Shaping a minibinder against a thioredoxin domain-containing protein

The site on this thioredoxin domain-containing protein from Nitrosomonadales posed a problem of mixed chemistry. Its loops and strands placed greasy side chains beside hydroxyls, positive charges and exposed backbone. A binder had to cover the nonpolar patches without depriving the polar groups of hydrogen-bond partners.

The target sequence was: MFKNIFFIIFSLLSLSCSKNAEFQFNGSDISQANLNPSFELLSHTGEIRKNTDFRGSVVAIFFGFTHCPDICPTTMQELKYIRESLGKQGDDLQVLFITLDPERDGQSLLSSYVPSFDKSFIGLTGSQEDIDSVASQYKIFHMKVGDGDSYTIDHSSGIYLIDKVGKIRVRHPYGSEVENIIKDIQYLTSI

The starting binder, a 64-residue miniprotein, was: RKISLKDILEGLKDNPEDLEKFQAYLKQIDASPDEDDPVDVIGFSLQELSPYAYEVYEELKEQQ

All structures and changes in binding described here were computed predictions, and none was checked by experiment. Each design was built from, and compared with, the best one so far, called the parent.

The first design replaced V with Y at position 39, in a binder loop that rested on target Q32 and A33. It scored above the parent and took its place. Y39 touched the same two residues, and its broad ring may have covered them more fully. Binder E48 also shifted from target F141 toward H155.

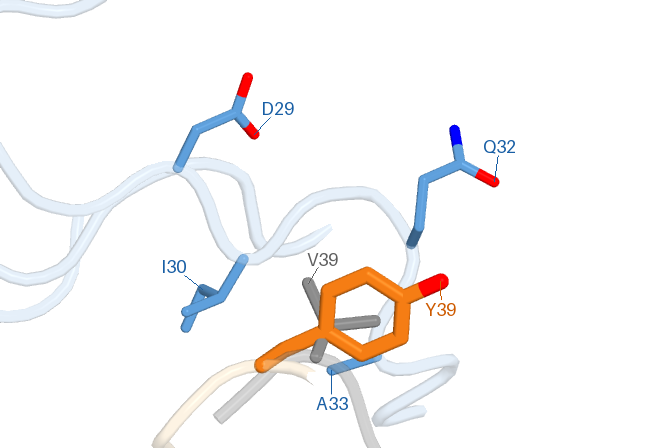
V to Y at position 39 near target I30, Q32 and A33, with the old side chain gray, the new one orange and target residues blue. Each close-up shows one of several predicted models, with close polar atoms joined by dashes; the text goes by what most predictions agree on, which may be fewer bonds.

Next came Q to Y at position 28, in the binder's second helix. Q28 lay against target H142 and hydrogen-bonded to its backbone, while its own backbone bonded to target S136. The design came out far behind in the prediction. No reliable bound arrangement emerged, perhaps because a rigid ring could not reproduce the flexible amide's fit.

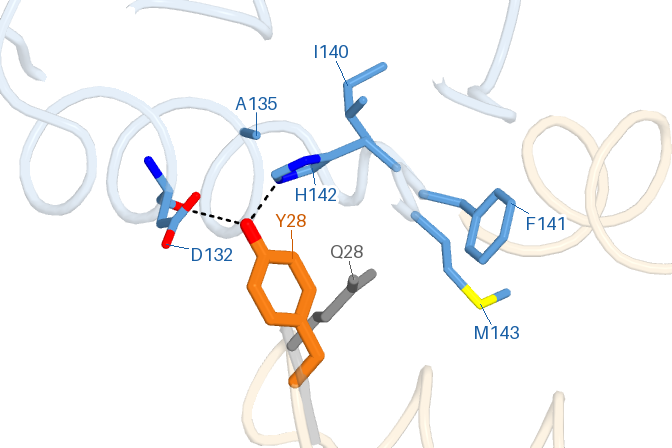
Q to Y at position 28, with target F141, H142 and M143.

Binder D30, a loop residue that only grazed target S136, was replaced with N. This design scored level with the parent, which was retained. The contact stayed marginal, suggesting that the charge mattered little here.

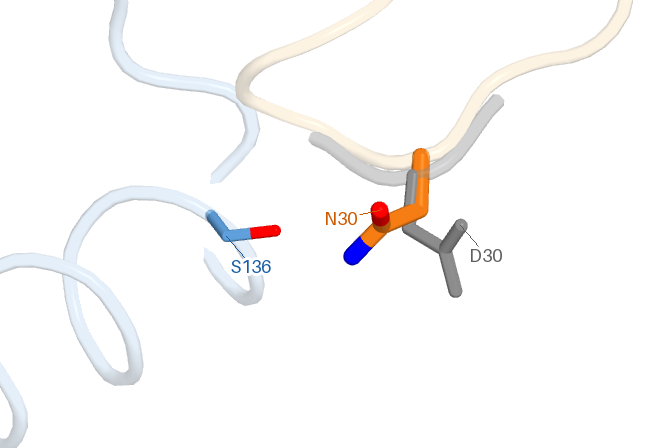
D to N at position 30, with target S136.

The replacement of L with H at position 49 altered a third-helix residue that leaned on target F141. The result scored below the parent. H49 still met that ring and binder K21 gained a salt bridge to target D154, although binder E48 lost target H155. The polar imidazole was probably a poorer partner for phenylalanine than leucine.

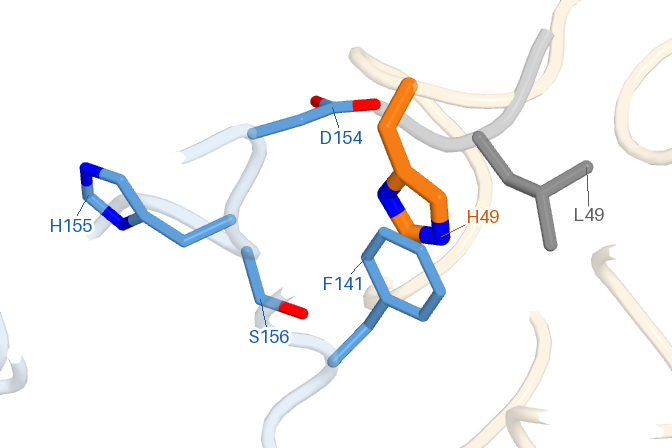
L to H at position 49, with target F141, D154 and S156.

In the same helix, binder E48 touched target H155 and S156 and hydrogen-bonded to S157. Replacing E with M at position 48 put the design far behind in the prediction. Methionine contacted all three and reached target I71, but the hydrogen bond vanished. Extra nonpolar contact apparently could not compensate.

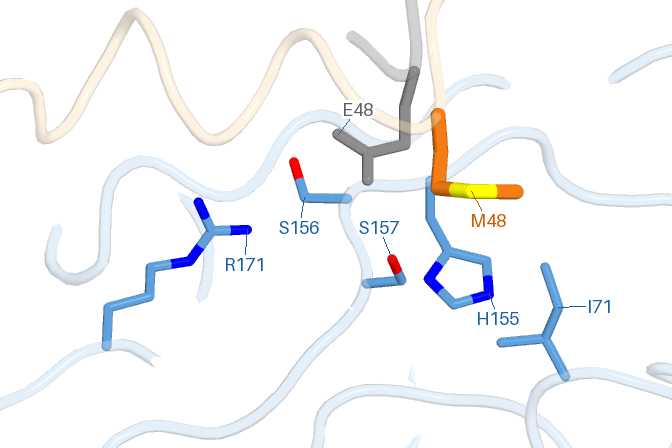
E to M at position 48, with target I71, H155, S156 and S157.

Another design tried E to D at position 48, shortening the side chain that bonded to target S157. It came out ahead in the prediction and became the parent. D48 hydrogen-bonded to both the side chain and backbone of S157 and lay against target F141 and S156, while binder S45 gained contact with F141. The shorter acid seemed to position its carboxylate better against this loop.

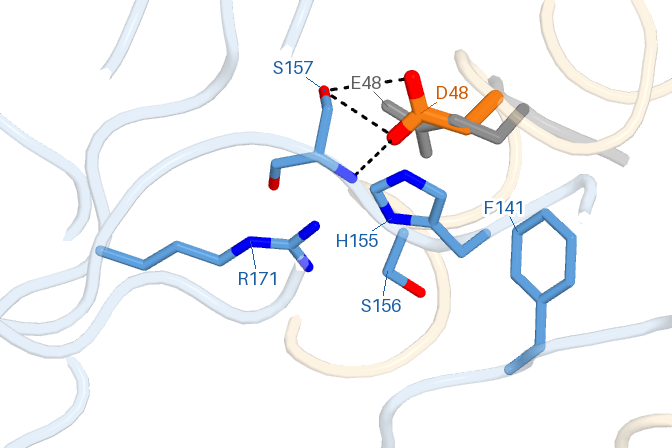
E to D at position 48, with target F141, S156 and S157.

Binder S45, about one helical turn away, touched target F141 and hydrogen-bonded to target S156 and R171. With S to Y at position 45, the design scored far below the parent. Tyrosine lost both bonds and only brushed F141 and S156, suggesting that the space was too tight for a ring.

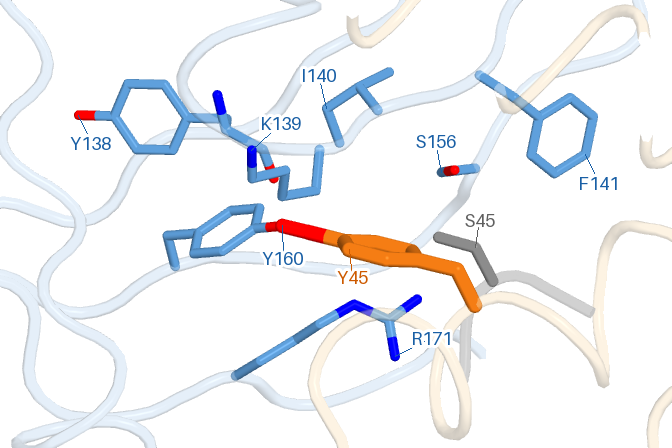
S to Y at position 45, with target F141, S156 and R171.

Y to F at position 25 was then paired with V to A at position 41. Binder Y25 lay on target K139 and F141 and bonded to the K139 backbone. Binder V41 touched target I30 and K139, and its backbone bonded to target R171. The pair came out far behind in the prediction. F25 kept its packing without the hydrogen bond, while A41 lost the R171 bond and hardly reached target A33 and K139. Either loss could have been responsible.

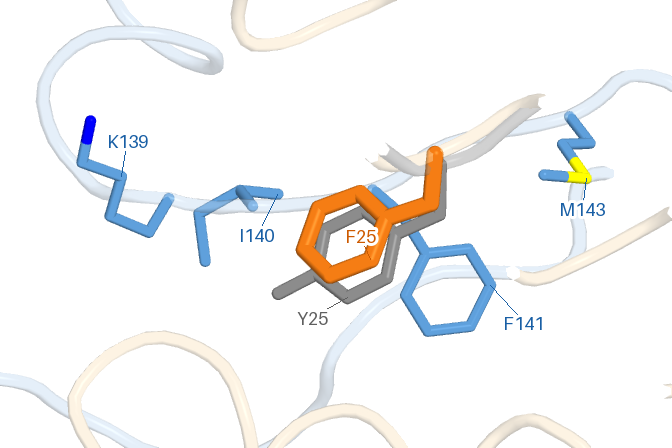
Y to F at position 25, with target K139, I140 and F141.

The following design combined I to V at position 29, which rested on target K139, with Y to L at position 39, which covered target Q32 and A33. It scored far below the parent. V29 kept K139 and made a backbone bond to target S136, while binder Q28 lost its own. L39 traded target A33 for I30. Both side chains had shrunk, but their effects could not be separated.

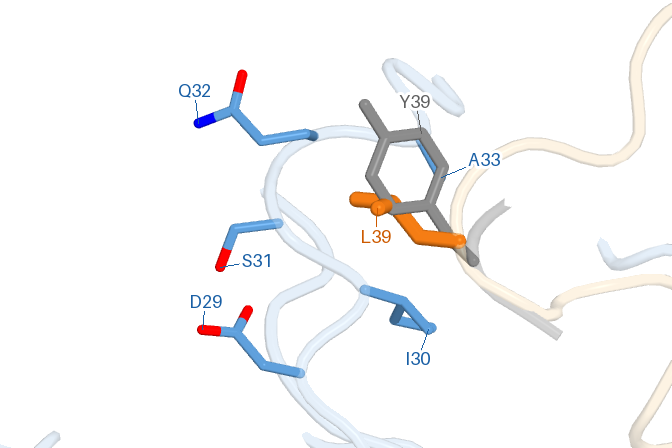
Y to L at position 39, with target I30, Q32 and A33.

L to V at position 49 revisited the contact with target F141. In the prediction, this design came out behind. Valine still touched the ring, but binder S45 and D48 no longer did, and S45 exchanged its bond to target S156 for one to the K139 backbone. Taken with the histidine result, this suggested that both leucine's reach and its nonpolar character mattered.

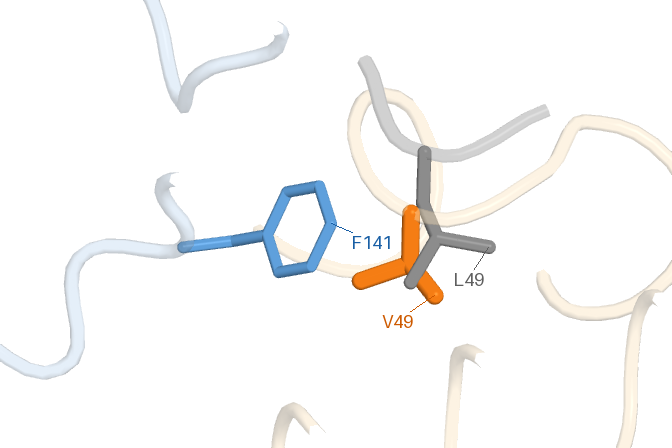
L to V at position 49, with target F141.

Y to F at position 25 returned, now alongside I to F at position 29. Both original residues touched target K139, with Y25 also bonding to its backbone and contacting target F141. The design scored far below the parent and could not be placed confidently on the target. The missing hydroxyl, crowding by F29, or both may have been the cause.

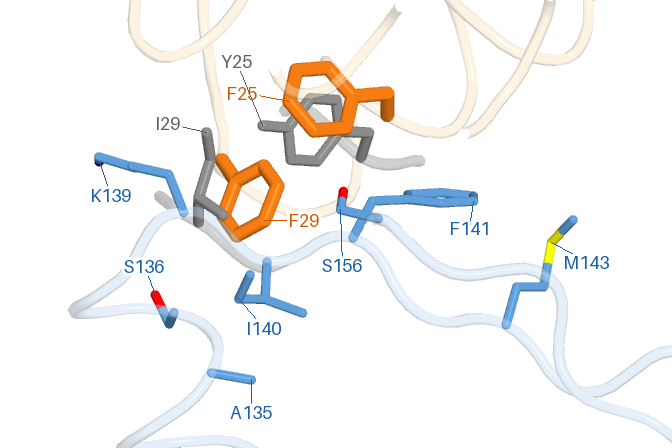
Y to F at position 25 and I to F at position 29, with target S136, K139 and F141.

Q to M at position 47 was tested with D to W at position 48. Binder Q47 skimmed target P173, whereas D48 held the hydrogen bonds to target S157. This combination came out far behind in the prediction. M47 made no lasting contact, and W48 spread over target H155, S156, S157 and Y174 without those bonds. That echoed methionine at position 48, although a contribution from M47 could not be excluded.

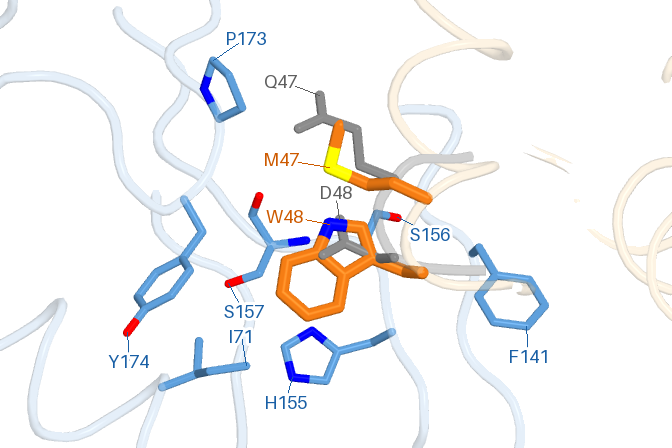
Q to M at position 47 and D to W at position 48, with target S157, P173 and Y174.

A single replacement, I to L at position 29, reshaped the side chain resting on target K139. It scored below the parent. Leucine kept K139 and added target S136, but binder Q28 lost its backbone bond to S136. Moving the side-chain branch may have nudged this end of the helix out of place.

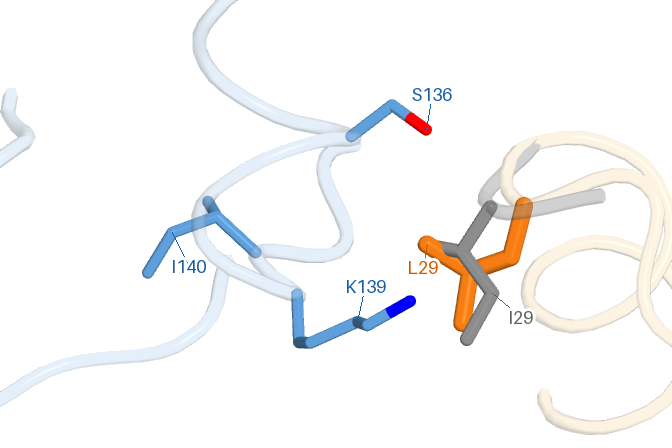
I to L at position 29, with target S136, K139 and I140.

I to V at position 8 accompanied V to I at position 41. Binder I8, in the first helix, had no consistent target contact, while V41 touched target I30 and K139 and bonded through its backbone to R171. The design scored above the parent and replaced it. I41 kept those contacts and added target L35, and binder F44 settled against target R171, H172 and P173. V8 stayed off the interface, so fuller packing by I41 was the likelier explanation, though neither replacement was tested alone.

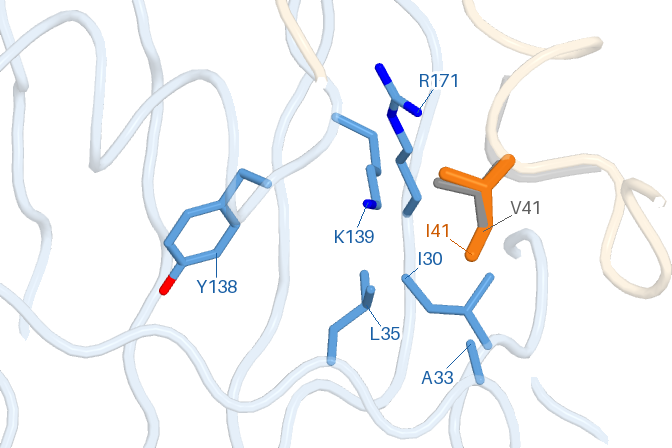
V to I at position 41, with target I30, L35, K139 and R171.

F to D at position 44 exchanged the ring lying on target R171, H172 and P173 for an acid. The prediction placed this design about even with the parent, which was kept. D44 hydrogen-bonded to target S28, while binder I41 and S45 lost their bonds to R171. The contacts did not explain why these losses cost so little.

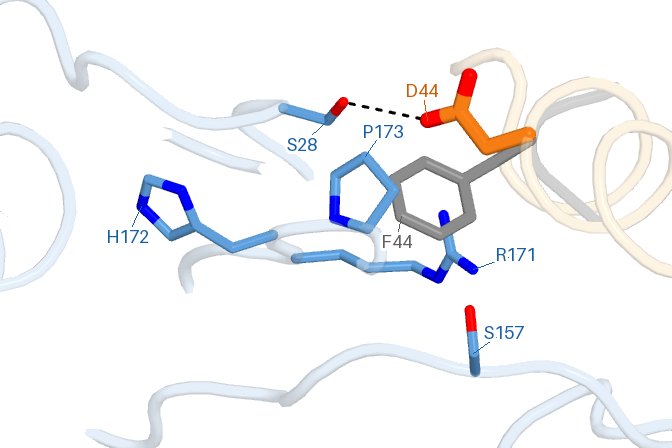
F to D at position 44, with target S28, R171, H172 and P173.

S to F at position 45 replaced the serine that touched target F141 and bonded to S156 and R171. The design scored far below the parent. F45 contacted target K139, Y160 and R171, and binder D48 gained a salt bridge to R171. However, the serine's bonds disappeared, and binder I41 lost target L35 and its R171 bond. As with tyrosine, bulk probably disturbed a close polar fit.

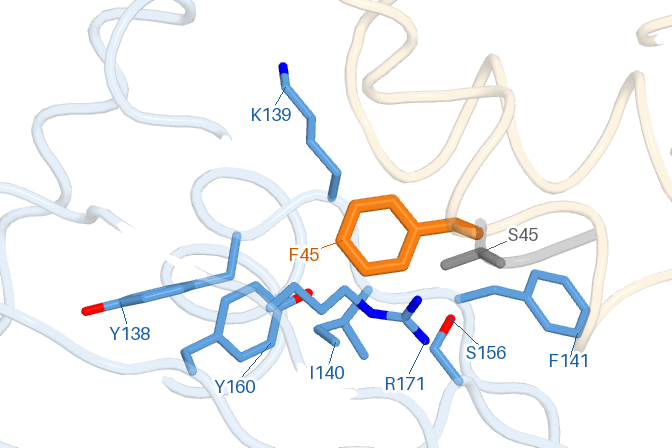
S to F at position 45, with target K139, F141, Y160 and R171.

The best design overall carried V8, Y39, I41 and D48. It came out far ahead of the starting binder in the prediction, with a confidently modelled interface.

Its sequence was: RKISLKDVLEGLKDNPEDLEKFQAYLKQIDASPDEDDPYDIIGFSLQDLSPYAYEVYEELKEQQ

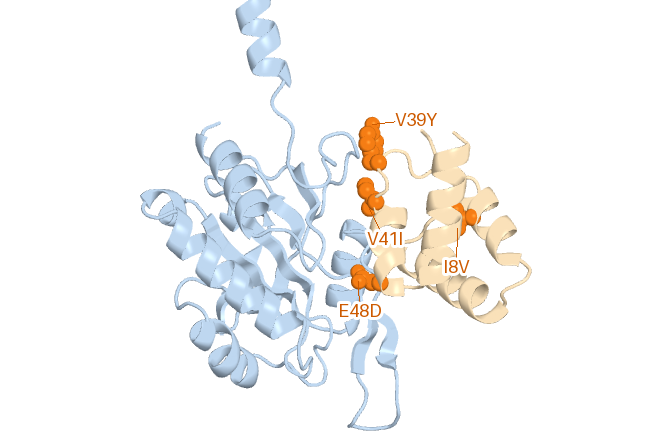
The final complex, with the target pale blue, the binder pale orange and side chains that differ from the start as orange spheres.

The predictions favored a compact polar center, with a short acid at binder position 48 bonding to target S157 and a small serine at 45 bonding to target S156 and R171. Around it, they favored leucine at 49 against target F141, tyrosine at 39 over target Q32 and A33, and probably isoleucine at 41 against target I30, L35 and K139. On the binder's second helix, they favored keeping Q28 for its bonds to target S136 and H142, and I29 against target K139. Binder Y25, bonded to the K139 backbone, also looked worth keeping, though it was never changed alone. Binder positions 30 and 44 each tolerated the one alternative tried. The predictions argued against aromatic rings at 28 and 45, shorter or polar side chains at 49, and trading the hydrogen bonds at 48 for nonpolar bulk.